Editing an antibody Fv against a winged helix-turn-helix domain

The target is a winged helix-turn-helix domain-containing protein from Desulfobulbaceae, possibly just one domain of it. Every structure and every change in binding here is predicted, not measured.

Target sequence: MKKLRSSCMVPPECCVVIEMEKGARLGFRKAVLLQEIEALGSVKQAARVSKIEHSHAQELIREMNRCFTKPLVSYPQVAAPDDHASLTPYGAQMVSTYWKQFEPIWLSILEERARHY

Starting Fv: VH: DVQLQESGPSLVKPSQTLSLTCSVTGDSNPYSARSWIRKFPGNRLEYMGYVLNPVFSRYNPSLKSRISITRDTSKNQYYLDLNSVTTEDTATYYCANGSFLYWGQGTLVTVSA VL: DIVLTQSPATLSVTPGNSVSLSCRASQSISSSLHWYQQKSHESPRLLIKATSTLESGIPSRFSGSGSGTDFTLSINSVETEDFGMYFCQQRYDVNRTFGGGTKLEIK

Heavy-chain residues carry the prefix H:, light-chain residues L:, and target residues none. Numbering is sequential along each chain, not by an antibody scheme.

The starting design leans on CDR-H2. H:Tyr50 and H:Arg58 make polar contacts with Glu36, while H:Leu52 and H:Asn53 hold Gln35. H:Pro54, H:Val55 and H:Phe56 cover a largely aromatic patch of Phe28, Val32, Trp99, Phe102 and Trp106. In CDR-H1, H:Tyr31 lies against Trp99 and Lys100, and CDR-L3 meets Gln45, Arg48 and Val49. Each new design is built on the template, meaning the best design so far, and compared with it.

For binding to the target, H:V55L is predicted to be beneficial, and it becomes the template. Like the valine, this CDR-H2 leucine touches Phe28, Phe102 and Trp106, but it leaves Glu13. A longer aliphatic side chain plausibly suits these rings better. The pose also shifts, bringing H:Ala33 onto Ala39, H:Tyr50 onto Leu40 and H:Arg58 onto Val49, so the gain may not be wholly local.

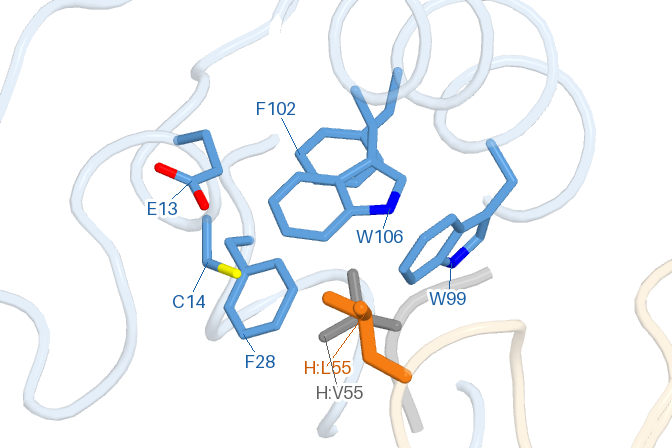
H:V55L beside Phe28, Phe102 and Trp106, with the old side chain gray, the new one orange and target residues blue. Only one of the repeated predictions is pictured each time, with dashes for its possible hydrogen bonds; the text counts only contacts that most of the models share.

Against the template, H:S99R is predicted to make a better binder, and it is carried forward. The CDR-H3 serine had no lasting contact. Arginine lies along Glu38, forms a salt bridge with it and hydrogen-bonds to the backbones of Glu38 and Ala85. Its reach and charge appear to outweigh the loss of a salt bridge between L:Asp93 and Arg48.

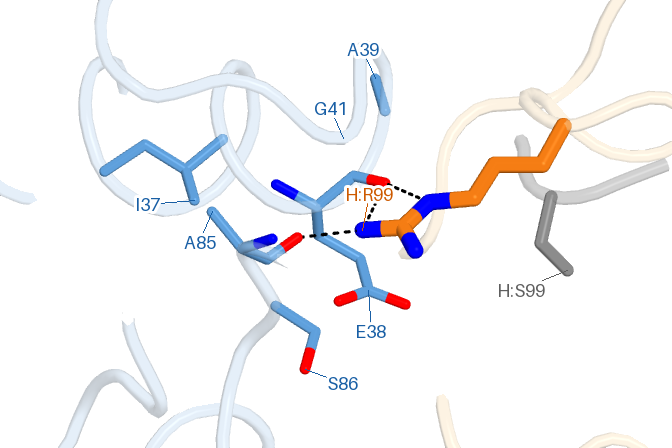
H:S99R with Glu38, Ala39 and Ala85.

With H:G98A, binding is expected to stay level, so the template stands. The added methyl in CDR-H3 turns a glancing approach to Ala39 into real packing, apparently too small a gain to matter.

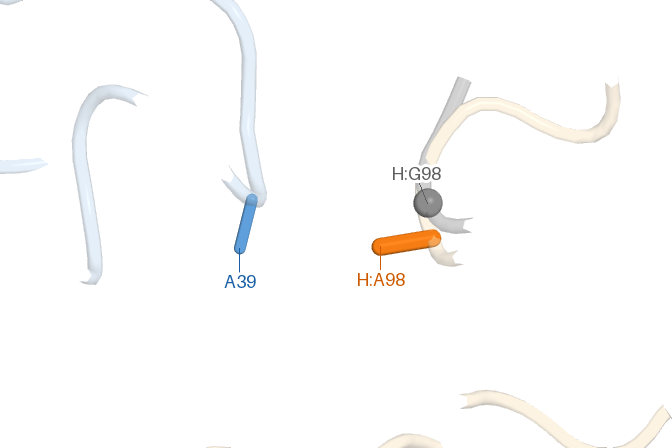
H:G98A next to Ala39.

H:Y50T is detrimental to predicted binding. The CDR-H2 tyrosine hydrogen-bonded to Glu36 and rested against Glu36 and Leu40. Threonine has a hydroxyl too, but seems too short to deliver it, and holds none of these contacts. H:Ala33 also leaves Ala39.

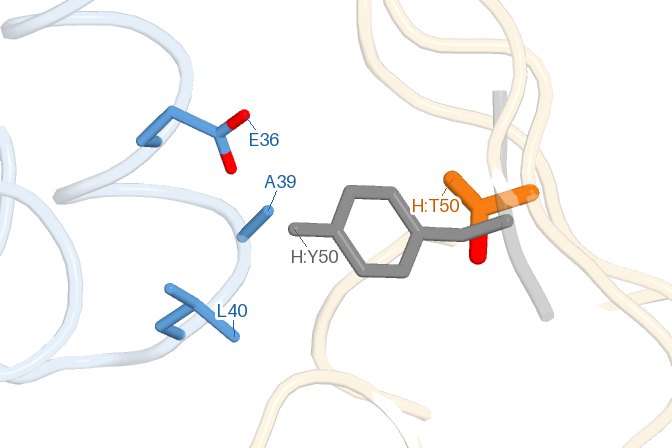
H:Y50T with Glu36, Ala39 and Leu40.

The design combining H:N29T, H:Y31R, H:L52V and H:R99Y is predicted to be a much poorer binder. The pose moves, and both new CDR-H1 residues lose touch with the target. H:Val52 keeps Gln35 but not Glu36, and the uncharged H:Tyr99 only grazes Glu38. Losing that salt bridge probably hurts, though no single edit can be blamed.

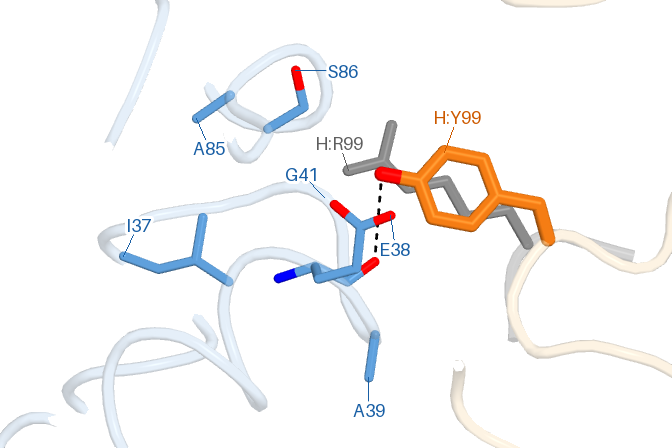
H:R99Y near Glu38, Gly41, Ala85 and Ser86.

With H:R58S, binding is expected to fall sharply. The CDR-H2 arginine paired with Glu36 and held Val49 through both packing and a hydrogen bond to its backbone. Serine does none of this, and the backbone hydrogen bonds from CDR-L3 to Gln45 also go. The arginine may therefore steady the interface beyond its own contacts.

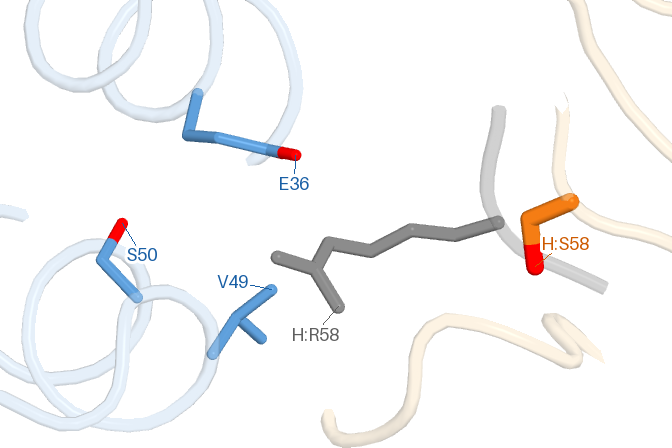
H:R58S with Glu36, Val49 and Ser50.

Together, H:L52F, H:N53I, H:L55I and H:R58K are strongly detrimental to predicted binding. The Fv has no reliable placement, so there are no new contacts to read. All are in CDR-H2, at residues that served Gln35, Glu36, Val49 and the aromatic patch, and their effects cannot be separated.

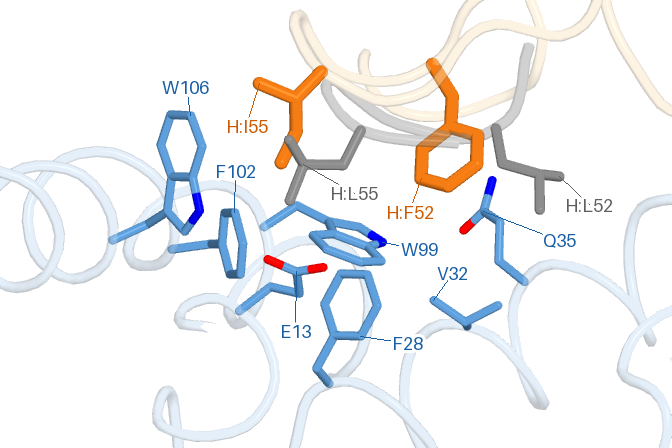
H:L55I and H:L52F near Phe28, Val32, Gln35 and Phe102.

H:Y31M, H:L55G, H:R58H and L:V94S are predicted to leave a far poorer binder, again with an uncertain pose. Glycine removes the side chain that met Phe28 and Phe102, and histidine is shorter than arginine and mostly neutral. These are plausible costs, but there is no trustworthy structure to check them against.

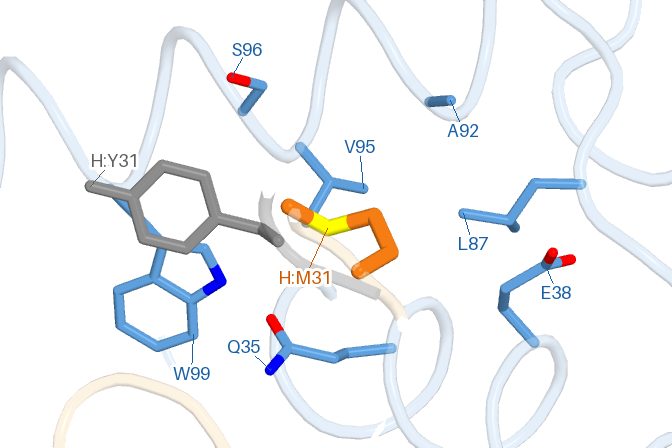
H:Y31M near Gln35, Ser96 and Trp99.

With H:Y31R, H:Y50R, H:G98N and H:R99K, binding is expected to drop steeply. No dependable pose emerges, so contacts cannot explain the result. The set replaces the tyrosines that lay against Trp99 and Leu40 with charged side chains, which may suit those surfaces poorly.

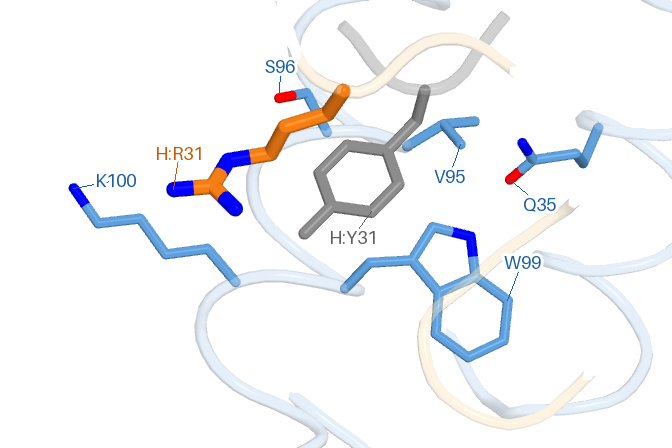
H:Y31R near Gln35, Ser96, Trp99 and Lys100.

The combination of H:Y31R, H:G98D, H:R99K and L:R91Y is highly detrimental in the prediction. In a shifted pose, H:Arg31 pairs with Glu103 but gives up Gln35 and Ser96. H:Lys99 keeps the Glu38 salt bridge without arginine's bonds to the target backbone. H:Asp98 finds no partner, and L:Tyr91 lacks the earlier backbone bond to Gln45. New charge pairs do not seem to repay the lost hydrogen bonds.

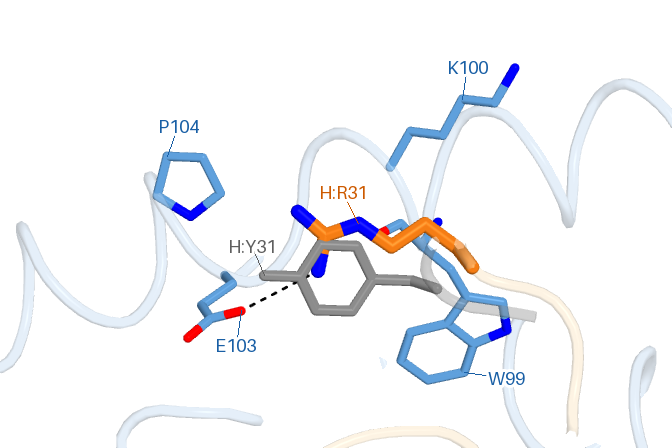
H:Y31R with Trp99, Lys100 and Glu103, the old binder superimposed on the new pose.

Against the template, H:P30Y, H:N53R, H:R58F and L:S31A are predicted to give a much weaker binder. H:Arg53 trades the Gln35 hydrogen bond for a salt bridge to Glu103, while H:Phe58 engages neither Glu36 nor Val49. The pose shifts and H:Leu55 leaves Phe28 and Phe102. Positions H:30 and L:31 stay peripheral. Given H:R58S, removing the arginine is a likely contributor.

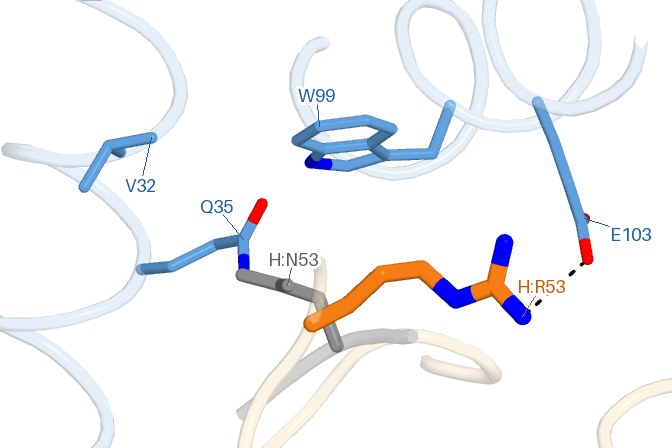
H:N53R with Gln35, Trp99 and Glu103.

With H:N53L, binding is expected to hold level, and the template is unchanged. Leucine stays against Trp99 but cannot hydrogen-bond to Gln35. Neighboring CDR-H2 contacts rearrange: H:Leu52 loses its bond to Gln35, H:Leu55 exchanges Phe28 and Phe102 for Leu110, and H:Pro54 picks up Trp106 and Leu107. Gains and losses seem to cancel.

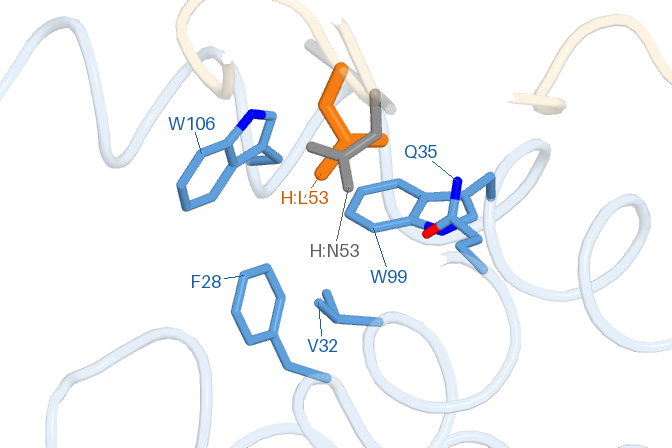
H:N53L with Gln35, Trp99 and Trp106.

For predicted binding, H:A33V is detrimental. Both residues touch Ala39 from CDR-H1, but with valine H:Arg99 loses its hydrogen bond to the Glu38 backbone. The branched side chain may crowd a close fit against this helix, and contacts gained elsewhere do not make up for it.

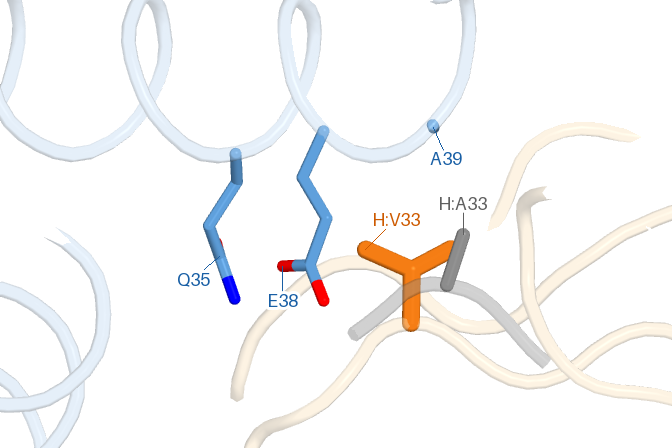
H:A33V with Gln35, Glu38 and Ala39.

H:Y50L is predicted to make a poorer binder. Leucine holds neither Glu36 nor Leu40, and the pose shifts, taking H:Ala33 off Ala39, H:Arg58 out of its packing with Val49 and H:Arg99 away from Ala85. Taken with H:Y50T, this suggests that neither a short polar nor an aliphatic side chain replaces a long ring tipped with a hydroxyl.

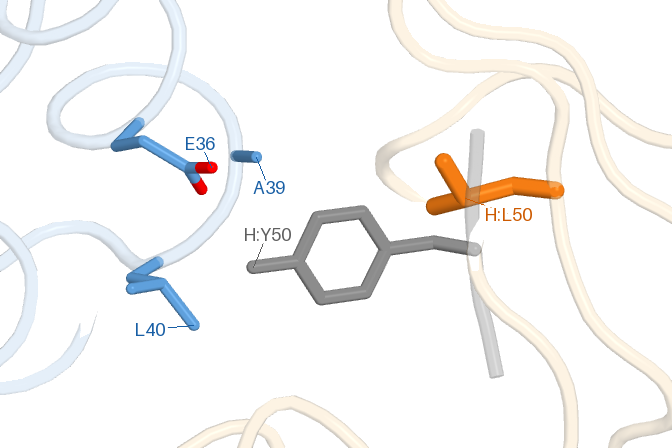
H:Y50L with Glu36, Ala39 and Leu40.

With H:R58Q, binding is expected to decrease. Glutamine cannot form the salt bridge to Glu36 and merely brushes Val49. The penalty is milder than with serine, perhaps because the surrounding contacts survive, but polarity alone does not appear to replace arginine's charge and reach.

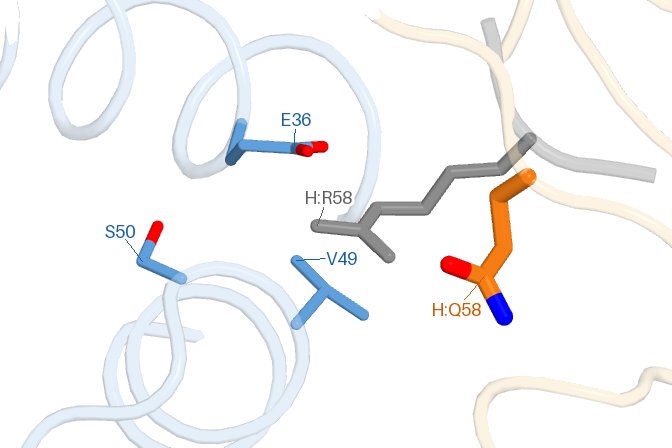
H:R58Q with Glu36, Val49 and Ser50.

As a set, H:N53S, H:R99K, L:S31A and L:R96I are very detrimental to modelled binding. H:Ser53 drops the bond to Gln35, and H:Lys99 again pairs with Glu38 without bonding to the backbone. In CDR-L3, L:Ile96 loses arginine's hydrogen bonds to Gln45 and the Leu40 backbone, and L:Arg91 also lets go of Gln45. L:Ala31 remains marginal. The cost may be spread across these polar contacts.

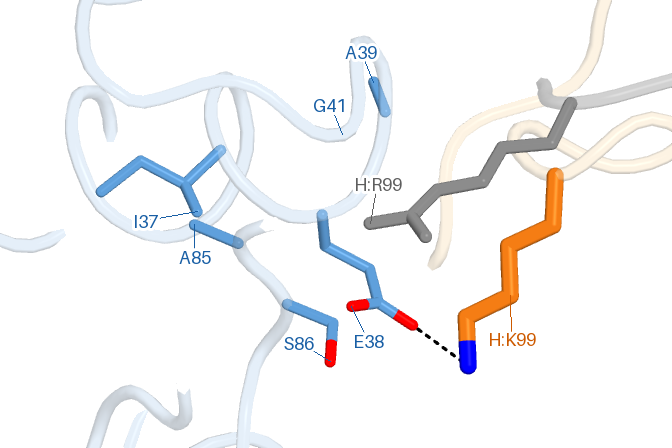
H:R99K with Glu38, Ala39 and Ala85.

L:Y92R is predicted to leave the binder essentially unchanged, and it is not adopted. The CDR-L3 hydrogen bond to Gln45 comes from the binder's backbone and survives the swap. Arginine adds a salt bridge to Asp83, which may be too exposed to water to contribute much.

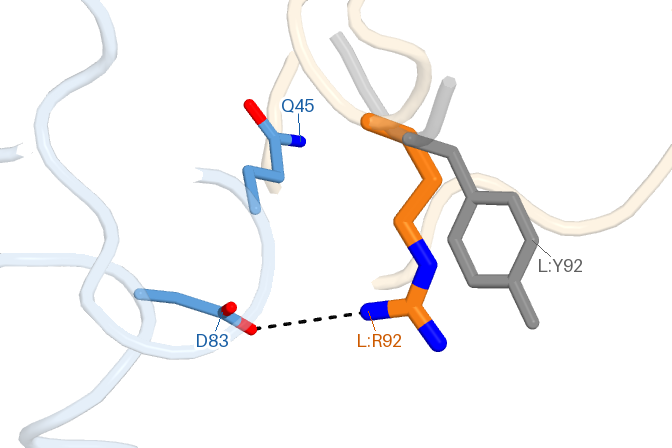
L:Y92R with Gln45 and Asp83.

With H:Y31H, H:P54I, H:F56N and L:Y92S, binding is expected to increase, and this design becomes the template. H:His31 keeps Gln35, Ser96 and Trp99 and adds Lys100. Where proline touched Trp99, H:Ile54 lies against Phe102, Glu103 and Trp106. H:Asn56 largely gives up Phe28 and Val32, while L:Ser92 retains the backbone bond to Gln45 and L:Asp93 regains Arg48. Isoleucine's broader hydrophobic contact is an attractive explanation, but none of these edits is tested alone.

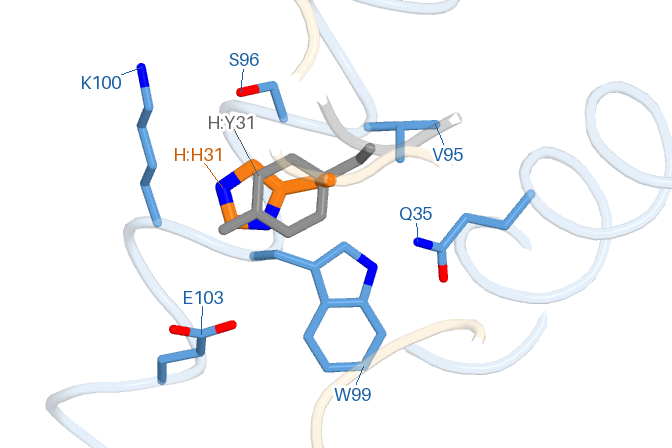
H:Y31H with Gln35, Ser96, Trp99 and Lys100.

That last design is the best overall. It carries H:Y31H, H:P54I, H:V55L, H:F56N, H:S99R and L:Y92S, has a confidently modelled interface and is predicted to bind far better than the start.

Final Fv: VH: DVQLQESGPSLVKPSQTLSLTCSVTGDSNPHSARSWIRKFPGNRLEYMGYVLNILNSRYNPSLKSRISITRDTSKNQYYLDLNSVTTEDTATYYCANGRFLYWGQGTLVTVSA VL: DIVLTQSPATLSVTPGNSVSLSCRASQSISSSLHWYQQKSHESPRLLIKATSTLESGIPSRFSGSGSGTDFTLSINSVETEDFGMYFCQQRSDVNRTFGGGTKLEIK

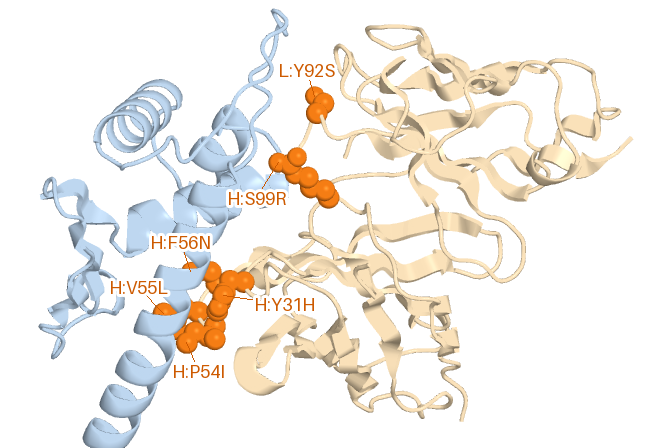
The whole final complex, with the target pale blue, the binder pale orange and the side chains changed from the start as orange spheres.

The predictions favor a binder that grips the helix running from Gln35 to Leu40 with long side chains able to donate hydrogen bonds. Arginine at H:58 serves Glu36 and Val49, arginine at H:99 serves Glu38 and nearby backbone, and tyrosine at H:50 spans Glu36 and Leu40. Facing Ala39, H:33 does better as alanine than as valine. The aromatic patch favors leucine over valine at H:55 and accommodates isoleucine at H:54, while tyrosine or histidine at H:31 lies against Trp99. CDR-L3 holds Gln45 through backbone bonds and L:Arg96, though that arginine's worth is not isolated.

There is more freedom at H:53, H:98 and L:92, where the single edits tried are neutral. The predictions argue against shortening H:50, removing the charge and reach of H:58, adding bulk at H:33, or replacing several of these anchoring residues at once. An extra salt bridge at the rim is not in itself a predicted gain.